Client: My target is a Pvc16 N-terminal domain-containing protein from Acidobacteriota.

Its sequence is: MSQTAAIAGVTLTLKTLLETSYRARGGENRHLADVLVTTMPVDRARGVHHRCQLNLALATVVDNTSMRNAVGLGSRGGGVGSGATQALDLLYLLTAYGQEDDDVGAQHVLGAALRTLHEQPVLPAIVLADVFPHSGASGTLDQVRVTQAPLTREQIVAWWLAFHTPYRLSAAVQVTGVSLG

My starting minibinder is: SYEEEKEETMELLERLERIAAKYGNFDLSVAIRLAMIKNREGADLEKVKKAARKLKKMVEELVRRN

The predicted pose of the binder on its target:
């Protein structure tokens, strides 16, 4: 089965991880007690509500040629789609909002999200594939890693210009090790 | 029936998730919540039930250690 679901699965896992983290942290920090985690396009994420919110937008999907070469499957003459398992890098933009648009609240929301991902740089081994026994793929999801993306300020600004929406407090994260197998 | 088994599986997963959250095990809590989502979406019931049994064993071990 082609695994377009892998991308959606990573997004769902990140969303669930962040939701679980905010629920756990909410007793200690009032800004984190009621955080809505969304997976909407940047320009539609806020809507009309005024809750604390973290939006997780998948900004780009890039073919990782180095991962393909590492598995030794770069078939140049292969009949079936060049044969190789496709490895992907996913770039997410995390955008934070405070209650009633409180900027300090937004900073707490973003800081907690980045802390959570830093503390768990390998996505839980029980990503969807590991929880649902199936042939072959569960071990590869153990290698799915999240890191803060090394984007410059200028690159982030270019994204916001392309979105046609005002800049909002944000950070970029990269997910690697995703296989479309 | 399918609907009865699906509901029973959801009830088990909800109980397991509350325990995992109470003991502060993030990885297990996330895994159980993902299984709950898949159960709700109508994923293959037999695969979800198998995952639920595995998750139950993991929760039982978590409780035993504490």
């Amino acid at each position: 089965m082609s695994q377009t679901a892998a991308i959606a699965g990573v997004t769902l896992t990140l969303k669930t991880l962040l939701e679980t983290s905010y629920r756990a942290r909410g007793g200690e920090n009032r800004h984190l007690a009621d955080v809505l985690v969304t997976t909407m396009p940047v320009d539609r994420a806020r809507g009309v509500h005024h809750r604390c919110q973290l939006n997780l937008a998948l900004a780009t999907v890039v073919d990782n040629t180095s991962m393909r070469n590492a598995v030794g499957l770069g078939s140049r003459g292969g009949g079936v789609g060049s044969g190789a398992t496709q490895a992907l890098d996913l770039l997410y933009l995390l955008t934070a909002y405070g209650q009633e648009d409180d900027d300090v609240g937004a900073q707490h929301v973003l800081g907690a999200a980045l802390r959570t991902l830093h503390e768990q740089p390998v996505l839980p081994a029980i990503v969807l594939a590991d929880v649902f026994p199936h042939s072959g793929a569960s071990g590869t999801l153990d290698q799915v890693r999240v890191t803060q993306a090394p984007l410059t300020r200028e690159q982030i600004v270019a994204w916001w210009l392309a979105f046609h929406t005002p800049y909002r407090l944000s950070a970029a994260v990269q997910v690697t090790g995703v296989s479309l197998g | 029936s399918y609907e009865e088994e699906k509901e029973e599986t959801m009830e088990l997963l909800e109980r397991l998730e509350r325990i995992a959250a109470k003991y502060g095990n993030f990885d297990l809590s996330v895994a159980i919540r993902l299984a709950m989502i898949k159960n709700r979406e109508g994923a293959d019931l037999e695969k979800v039930k198998k995952a639920a049994r595995k998750l139950k064993k993991m929760v039982e071990e978590l409780v035993r250690r504490n």

Consultant: The structures and binding changes discussed here are computational predictions, not measurements.

Client: Is Val30→Ile, in the binder's second helix, tolerated without loss of predicted affinity?

Consultant: No, predicted affinity falls, so the starting sequence remains the working design. Isoleucine is one carbon larger than valine, but neither version has a reliable placement on the target, so contacts cannot explain the loss.

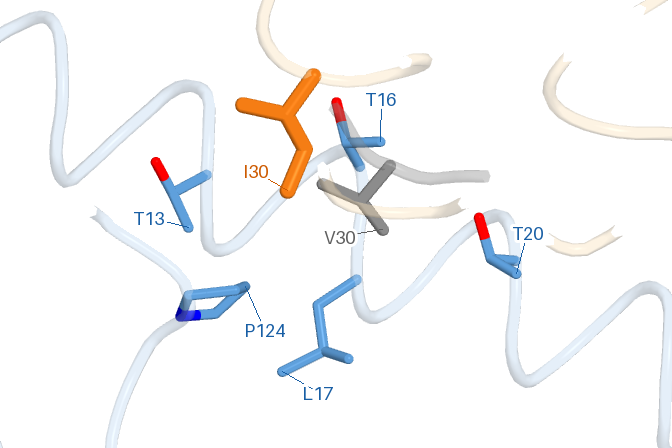
Binder Val30→Ile, with the old side chain gray, the new one orange, and target residues including Thr16, Leu17 and Thr20 blue. Here and below, any dashes link polar atoms that lie close in one sampled model; the discussion ignores those that don't recur across predictions.

Client: Would Ser29→Asp with Leu34→Gln tighten or loosen the grip on the target?

Consultant: Loosen it, according to the predictions. These mutations add a negative charge to helix 2 and make a hydrophobic side chain polar. Either could be costly, but they come together and the binding geometry is uncertain. Neither is kept.

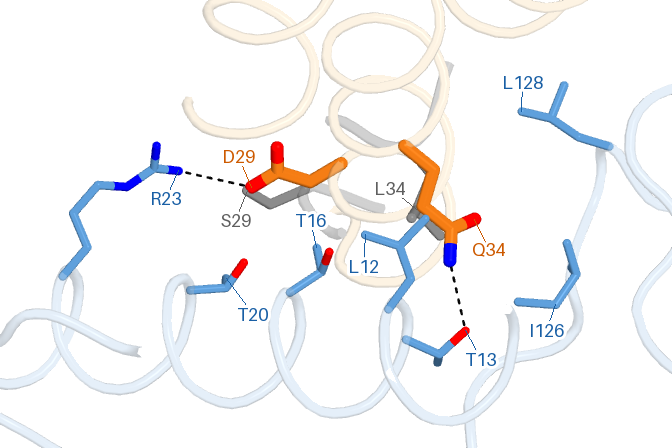
Binder Ser29→Asp and Leu34→Gln, with target Leu12, Thr16, Arg23 and Leu128.

Client: Relative to the working design, would Val30→Tyr be expected to raise or lower binding?

Consultant: Lower it, most likely. Tyrosine puts a large aromatic ring in place of a compact side chain on helix 2. The modelled complex is too uncertain to show what that ring meets, and valine stays.

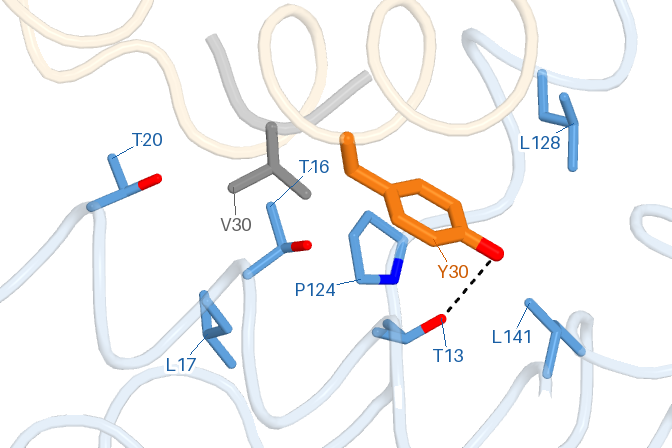
Binder Val30→Tyr, with target Thr13, Leu17, Pro124 and Leu128.

Client: After Phe26→Tyr, how well does this candidate bind?

Consultant: Less well than before, the prediction suggests. The ring on helix 2 gains a hydroxyl, which generally needs a hydrogen-bond partner if buried. Without a dependable binding orientation, I cannot say whether that matters here.

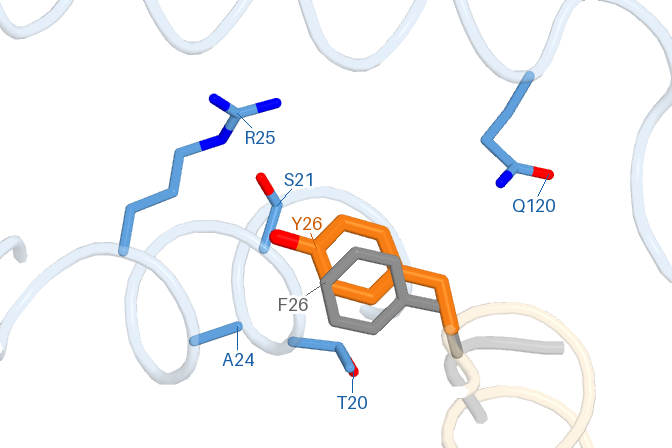
Binder Phe26→Tyr, with target Thr20, Ser21 and Gln120.

Client: Should I prioritize Val30→Gln when choosing which binders to make?

Consultant: No, deprioritize it; computed binding falls. Its contacts are again unresolved. Aliphatic, aromatic and polar replacements all fare worse than valine, and all are larger, so space at binder position 30 may be limited.

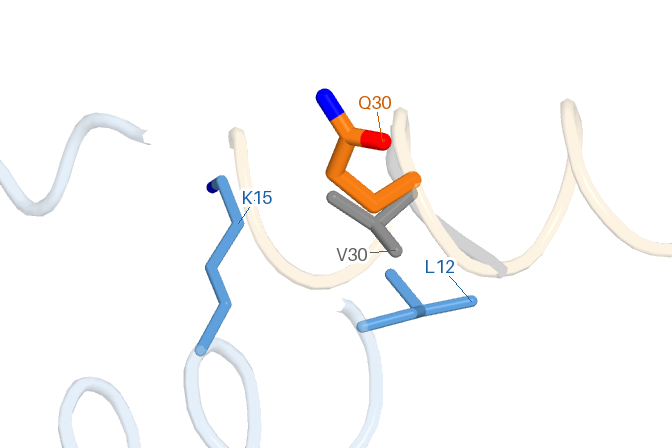
Binder Val30→Gln, with the old binder laid onto the new pose and target Leu12 and Lys15 drawn.

Client: Does the binder tolerate Leu55→Phe, in helix 3, without losing predicted affinity?

Consultant: No, affinity is expected to drop. The side chain stays hydrophobic but becomes bulkier and more rigid. Neither version settles convincingly on the target, so the cause remains open. The working design is still the starting sequence.

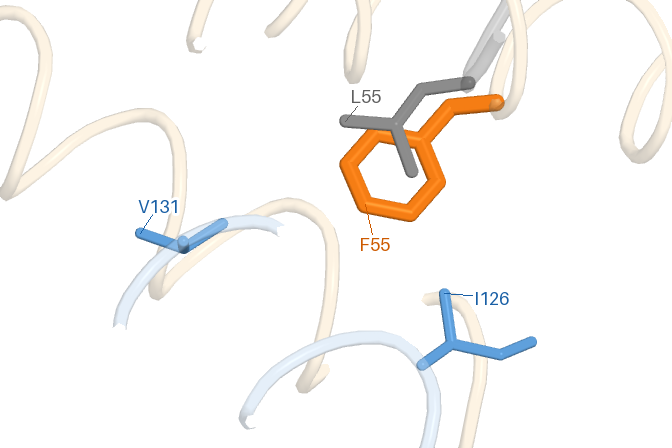
Binder Leu55→Phe, with target Ile126 and Val131.

Client: Would Asp27→Arg together with Lys38→Ala tighten or loosen the modelled grip?

Consultant: Tighten it greatly, in the prediction, and this candidate becomes the working design. Where the starting binder has no clear placement, helix 2 now lies against the target. Binder Arg27 hydrogen-bonds to target Gln120 and the backbone of Val122, and rests against Gln120 and Pro124. Further along the helix, Ala38 meets target Val131 and Phe132.

Arginine offers reach and hydrogen-bond donors that aspartate lacks, while alanine plausibly suits a hydrophobic patch better than charged lysine. Because the mutations arrive together, neither can take the credit alone.

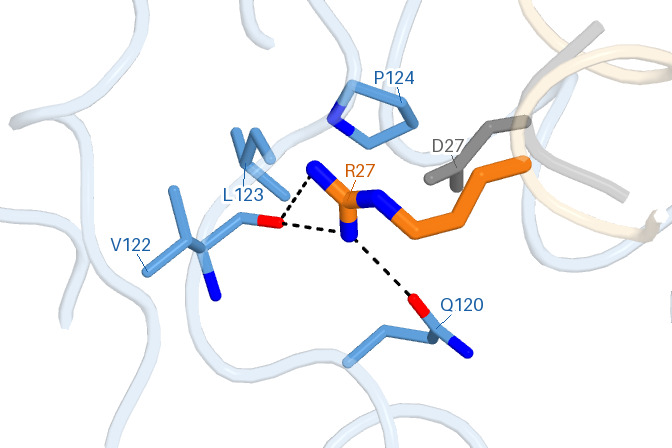
Binder Asp27→Arg, with target Gln120, Val122, Leu123 and Pro124.

Client: Against that working design, would Lys47→Arg be expected to raise or lower binding?

Consultant: Neither; predicted binding is about the same. Both side chains reach from helix 3 to target Pro133. Elsewhere, binder Arg33 gains a salt bridge to target Glu19, while binder Leu34 loses contact with target Val127. The working design keeps its lysine.

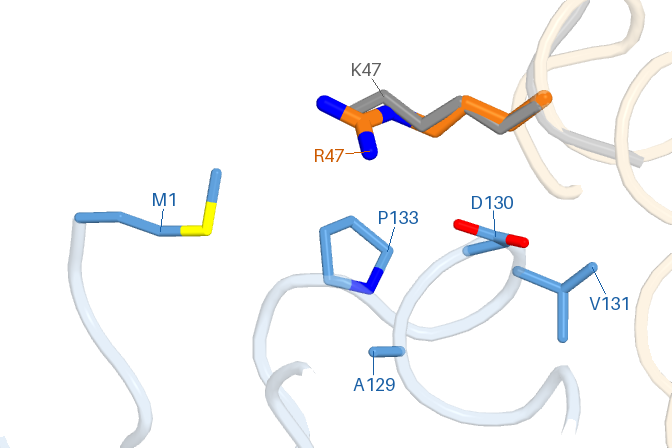
Binder Lys47→Arg, with target Asp130, Val131 and Pro133.

Client: How well does the binder hold the target after Phe26→Ile?

Consultant: Far better than before, by prediction, so Ile26 joins the working design. On helix 2, it touches the same target residues as phenylalanine does: Leu17, Thr20, Ser21 and Gln120. Binder Leu34 also parts from target Val127. These contacts do not explain so large a gain, though a smaller, branched side chain may fit this surface more comfortably than a flat ring.

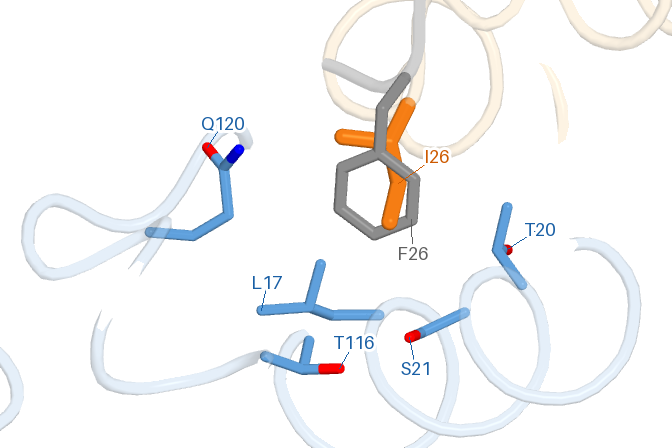
Binder Phe26→Ile, with target Leu17, Thr20, Ser21 and Gln120.

Client: Does Ala35→Val deserve priority among the binders I make?

Consultant: Not particularly; computed binding is essentially unchanged. Alanine on helix 2 only grazes target Leu128, whereas valine sits against target Val127 and Val131. Binder Ala31 also picks up target Val127. The added hydrophobic contact brings no evident benefit, so Ala35 stays.

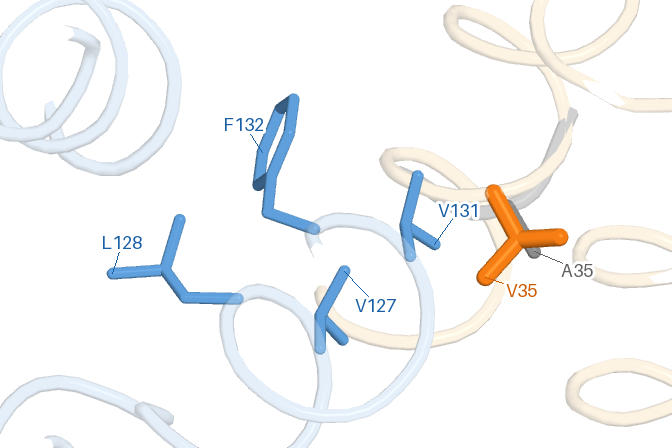
Binder Ala35→Val, with target Val127, Leu128, Val131 and Phe132.

Client: With Ile26 now in the binder, is Lys47→Arg tolerated without loss of affinity?

Consultant: Yes, and predicted affinity even improves, so it is carried forward. In this background Lys47 only brushes target Asp130 and Val131, while arginine hydrogen-bonds to the Asp130 backbone and lies against Pro133. Binder Ala31 and Ala51 also gain contacts with target Ile126 and Val127, respectively.

That hydrogen bond is absent when the same mutation is made alongside binder Phe26. A small difference in how the binder sits may decide whether arginine can reach its partner.

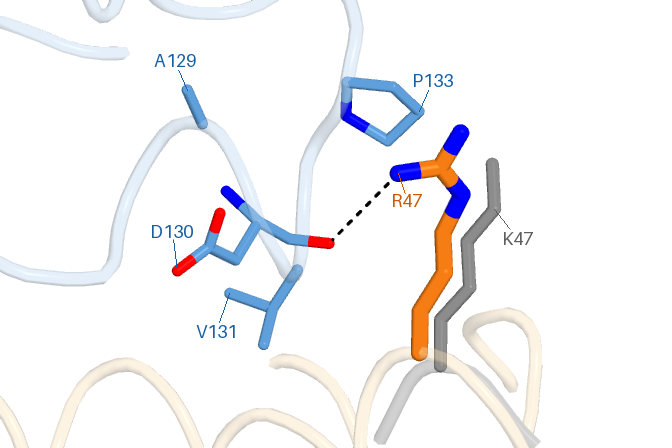
Binder Lys47→Arg, with target Ala129, Asp130, Val131 and Pro133.

Client: Would Arg33→Tyr plus Ala38→Tyr make the grip tighter or looser?

Consultant: Much looser, as modelled, and neither is kept. On helix 2, Arg33 touches target Thr16 and Thr20 and hydrogen-bonds to Thr20, despite the nearby positive charge of target Arg23. Tyr33 keeps Thr16 but gives up Thr20, hydrogen-bonding to Arg23 instead. Binder Tyr38 adds target Leu12 and Leu128 to alanine's contacts.

Elsewhere, binder Leu34 and Lys54 gain packing, but Ile26 loses target Gln120, Ala31 loses target Ile126, and Arg47 loses its bond to the target backbone. The two rings may shift the binder out of position, although their separate effects are unknown.

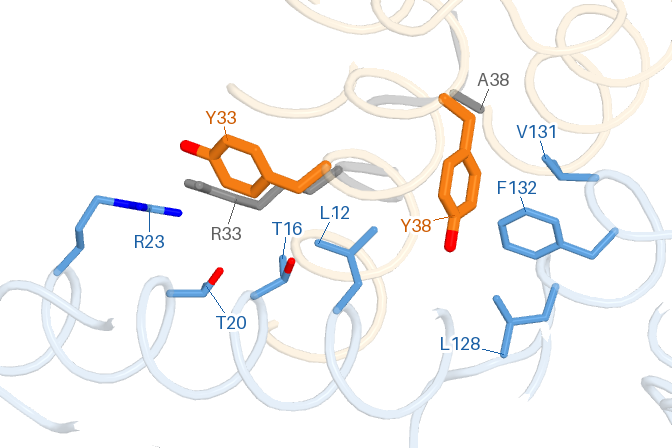
Binder Arg33→Tyr and Ala38→Tyr, with target Thr20, Arg23, Val131 and Phe132.

Client: Would you expect Leu34→Val with Ile37→Asp to raise or lower binding?

Consultant: I would expect them to lower it sharply, so the working design stands. From helix 2, Leu34 spans target Leu12, Thr13, Thr16 and Leu128, while the shorter valine reaches only Thr13. Binder Asp37 still meets target Leu12, but sets a charge where isoleucine offers a hydrophobic surface.

Binder Ile26 and Arg33 also lose packing against target Gln120 and Thr20, respectively. A new salt bridge from binder Lys50 to target Asp130 apparently cannot compensate. Either mutation, or both, could be responsible.

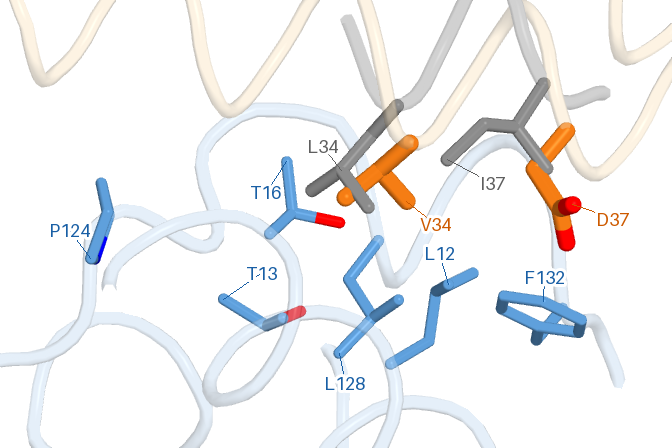
Binder Leu34→Val and Ile37→Asp, with target Leu12, Thr13, Thr16 and Leu128.

Client: After Ala38→Gly, how well does the candidate bind?

Consultant: About as well as before, the prediction suggests. Alanine's methyl group rests on target Val131 and Phe132, and glycine hardly reaches them. That contact from helix 2 therefore seems to contribute little. With nothing gained, alanine stays.

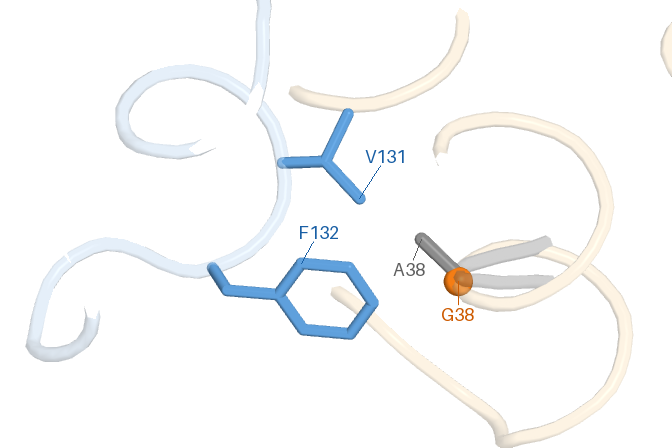
Binder Ala38→Gly, with target Val131 and Phe132.

Client: Should I prioritize a candidate with Arg27→Gln and Arg47→Lys?

Consultant: No, deprioritize it; predicted binding falls. On helix 2, Gln27 preserves the hydrogen bonds to target Gln120 and Val122 and the contact with Pro124, but loses packing against Gln120. On helix 3, Lys47 gives up the bond to the target's Asp130 backbone and only skims Asp130 and Pro133. Binder Ala31 and Met58 lose target Ile126, and binder Ala51 loses target Val127.

Undoing the favorable Lys47→Arg plausibly accounts for some of the drop, but the effect of Gln27 alone is unknown.

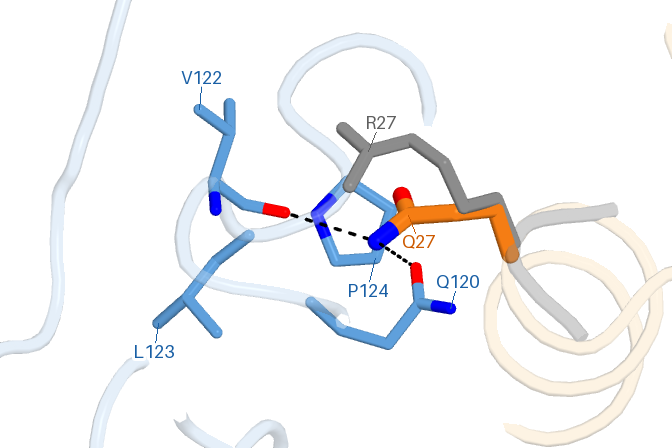
Binder Arg27→Gln, with target Gln120, Val122, Leu123 and Pro124.

Client: Which candidate is best overall?

Consultant: The working design carrying Phe26→Ile, Asp27→Arg, Lys38→Ala and Lys47→Arg. It is predicted to bind far better than the start, with a confidently modelled interface.

Its sequence is: SYEEEKEETMELLERLERIAAKYGNIRLSVAIRLAMIANREGADLERVKKAARKLKKMVEELVRRN

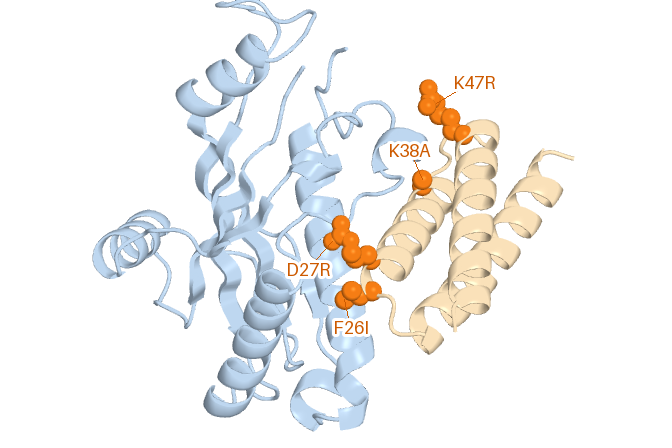
The whole final complex, with the target pale blue, the binder pale orange and side chains that differ from the start as orange spheres.

Client: What does this target want from a binder?

Consultant: The predictions favor a mostly aliphatic face on helix 2. Binder Ile26 and Val30 cover the target around Leu17 and Thr20, Leu34 bridges target Leu12 and Leu128, and Ile37 adds to the contact with Leu12. Position 38, facing target Val131 and Phe132, does well with alanine or glycine. Binder Ala31, with Ala51, Leu55 and Met58 from helix 3, covers the target's loop residues Ile126 and Val127.

Around that face, they favor long hydrogen-bond donors: Arg27 for target Gln120 and the Val122 backbone, Arg33 for target Thr20, and Arg47 for the backbone of target Asp130, whose side chain pairs with binder Lys54.

They disfavor aromatic rings at binder position 26, paired tyrosines at 33 and 38, and shortening Leu34 while putting a charge at 37. Larger residues at 30 and phenylalanine at 55 also look unfavorable, though that evidence comes only from the poorly placed starting binder. Overall, the predictions favor compact hydrophobic packing that leaves the hydrogen bonds to the target's loop intact.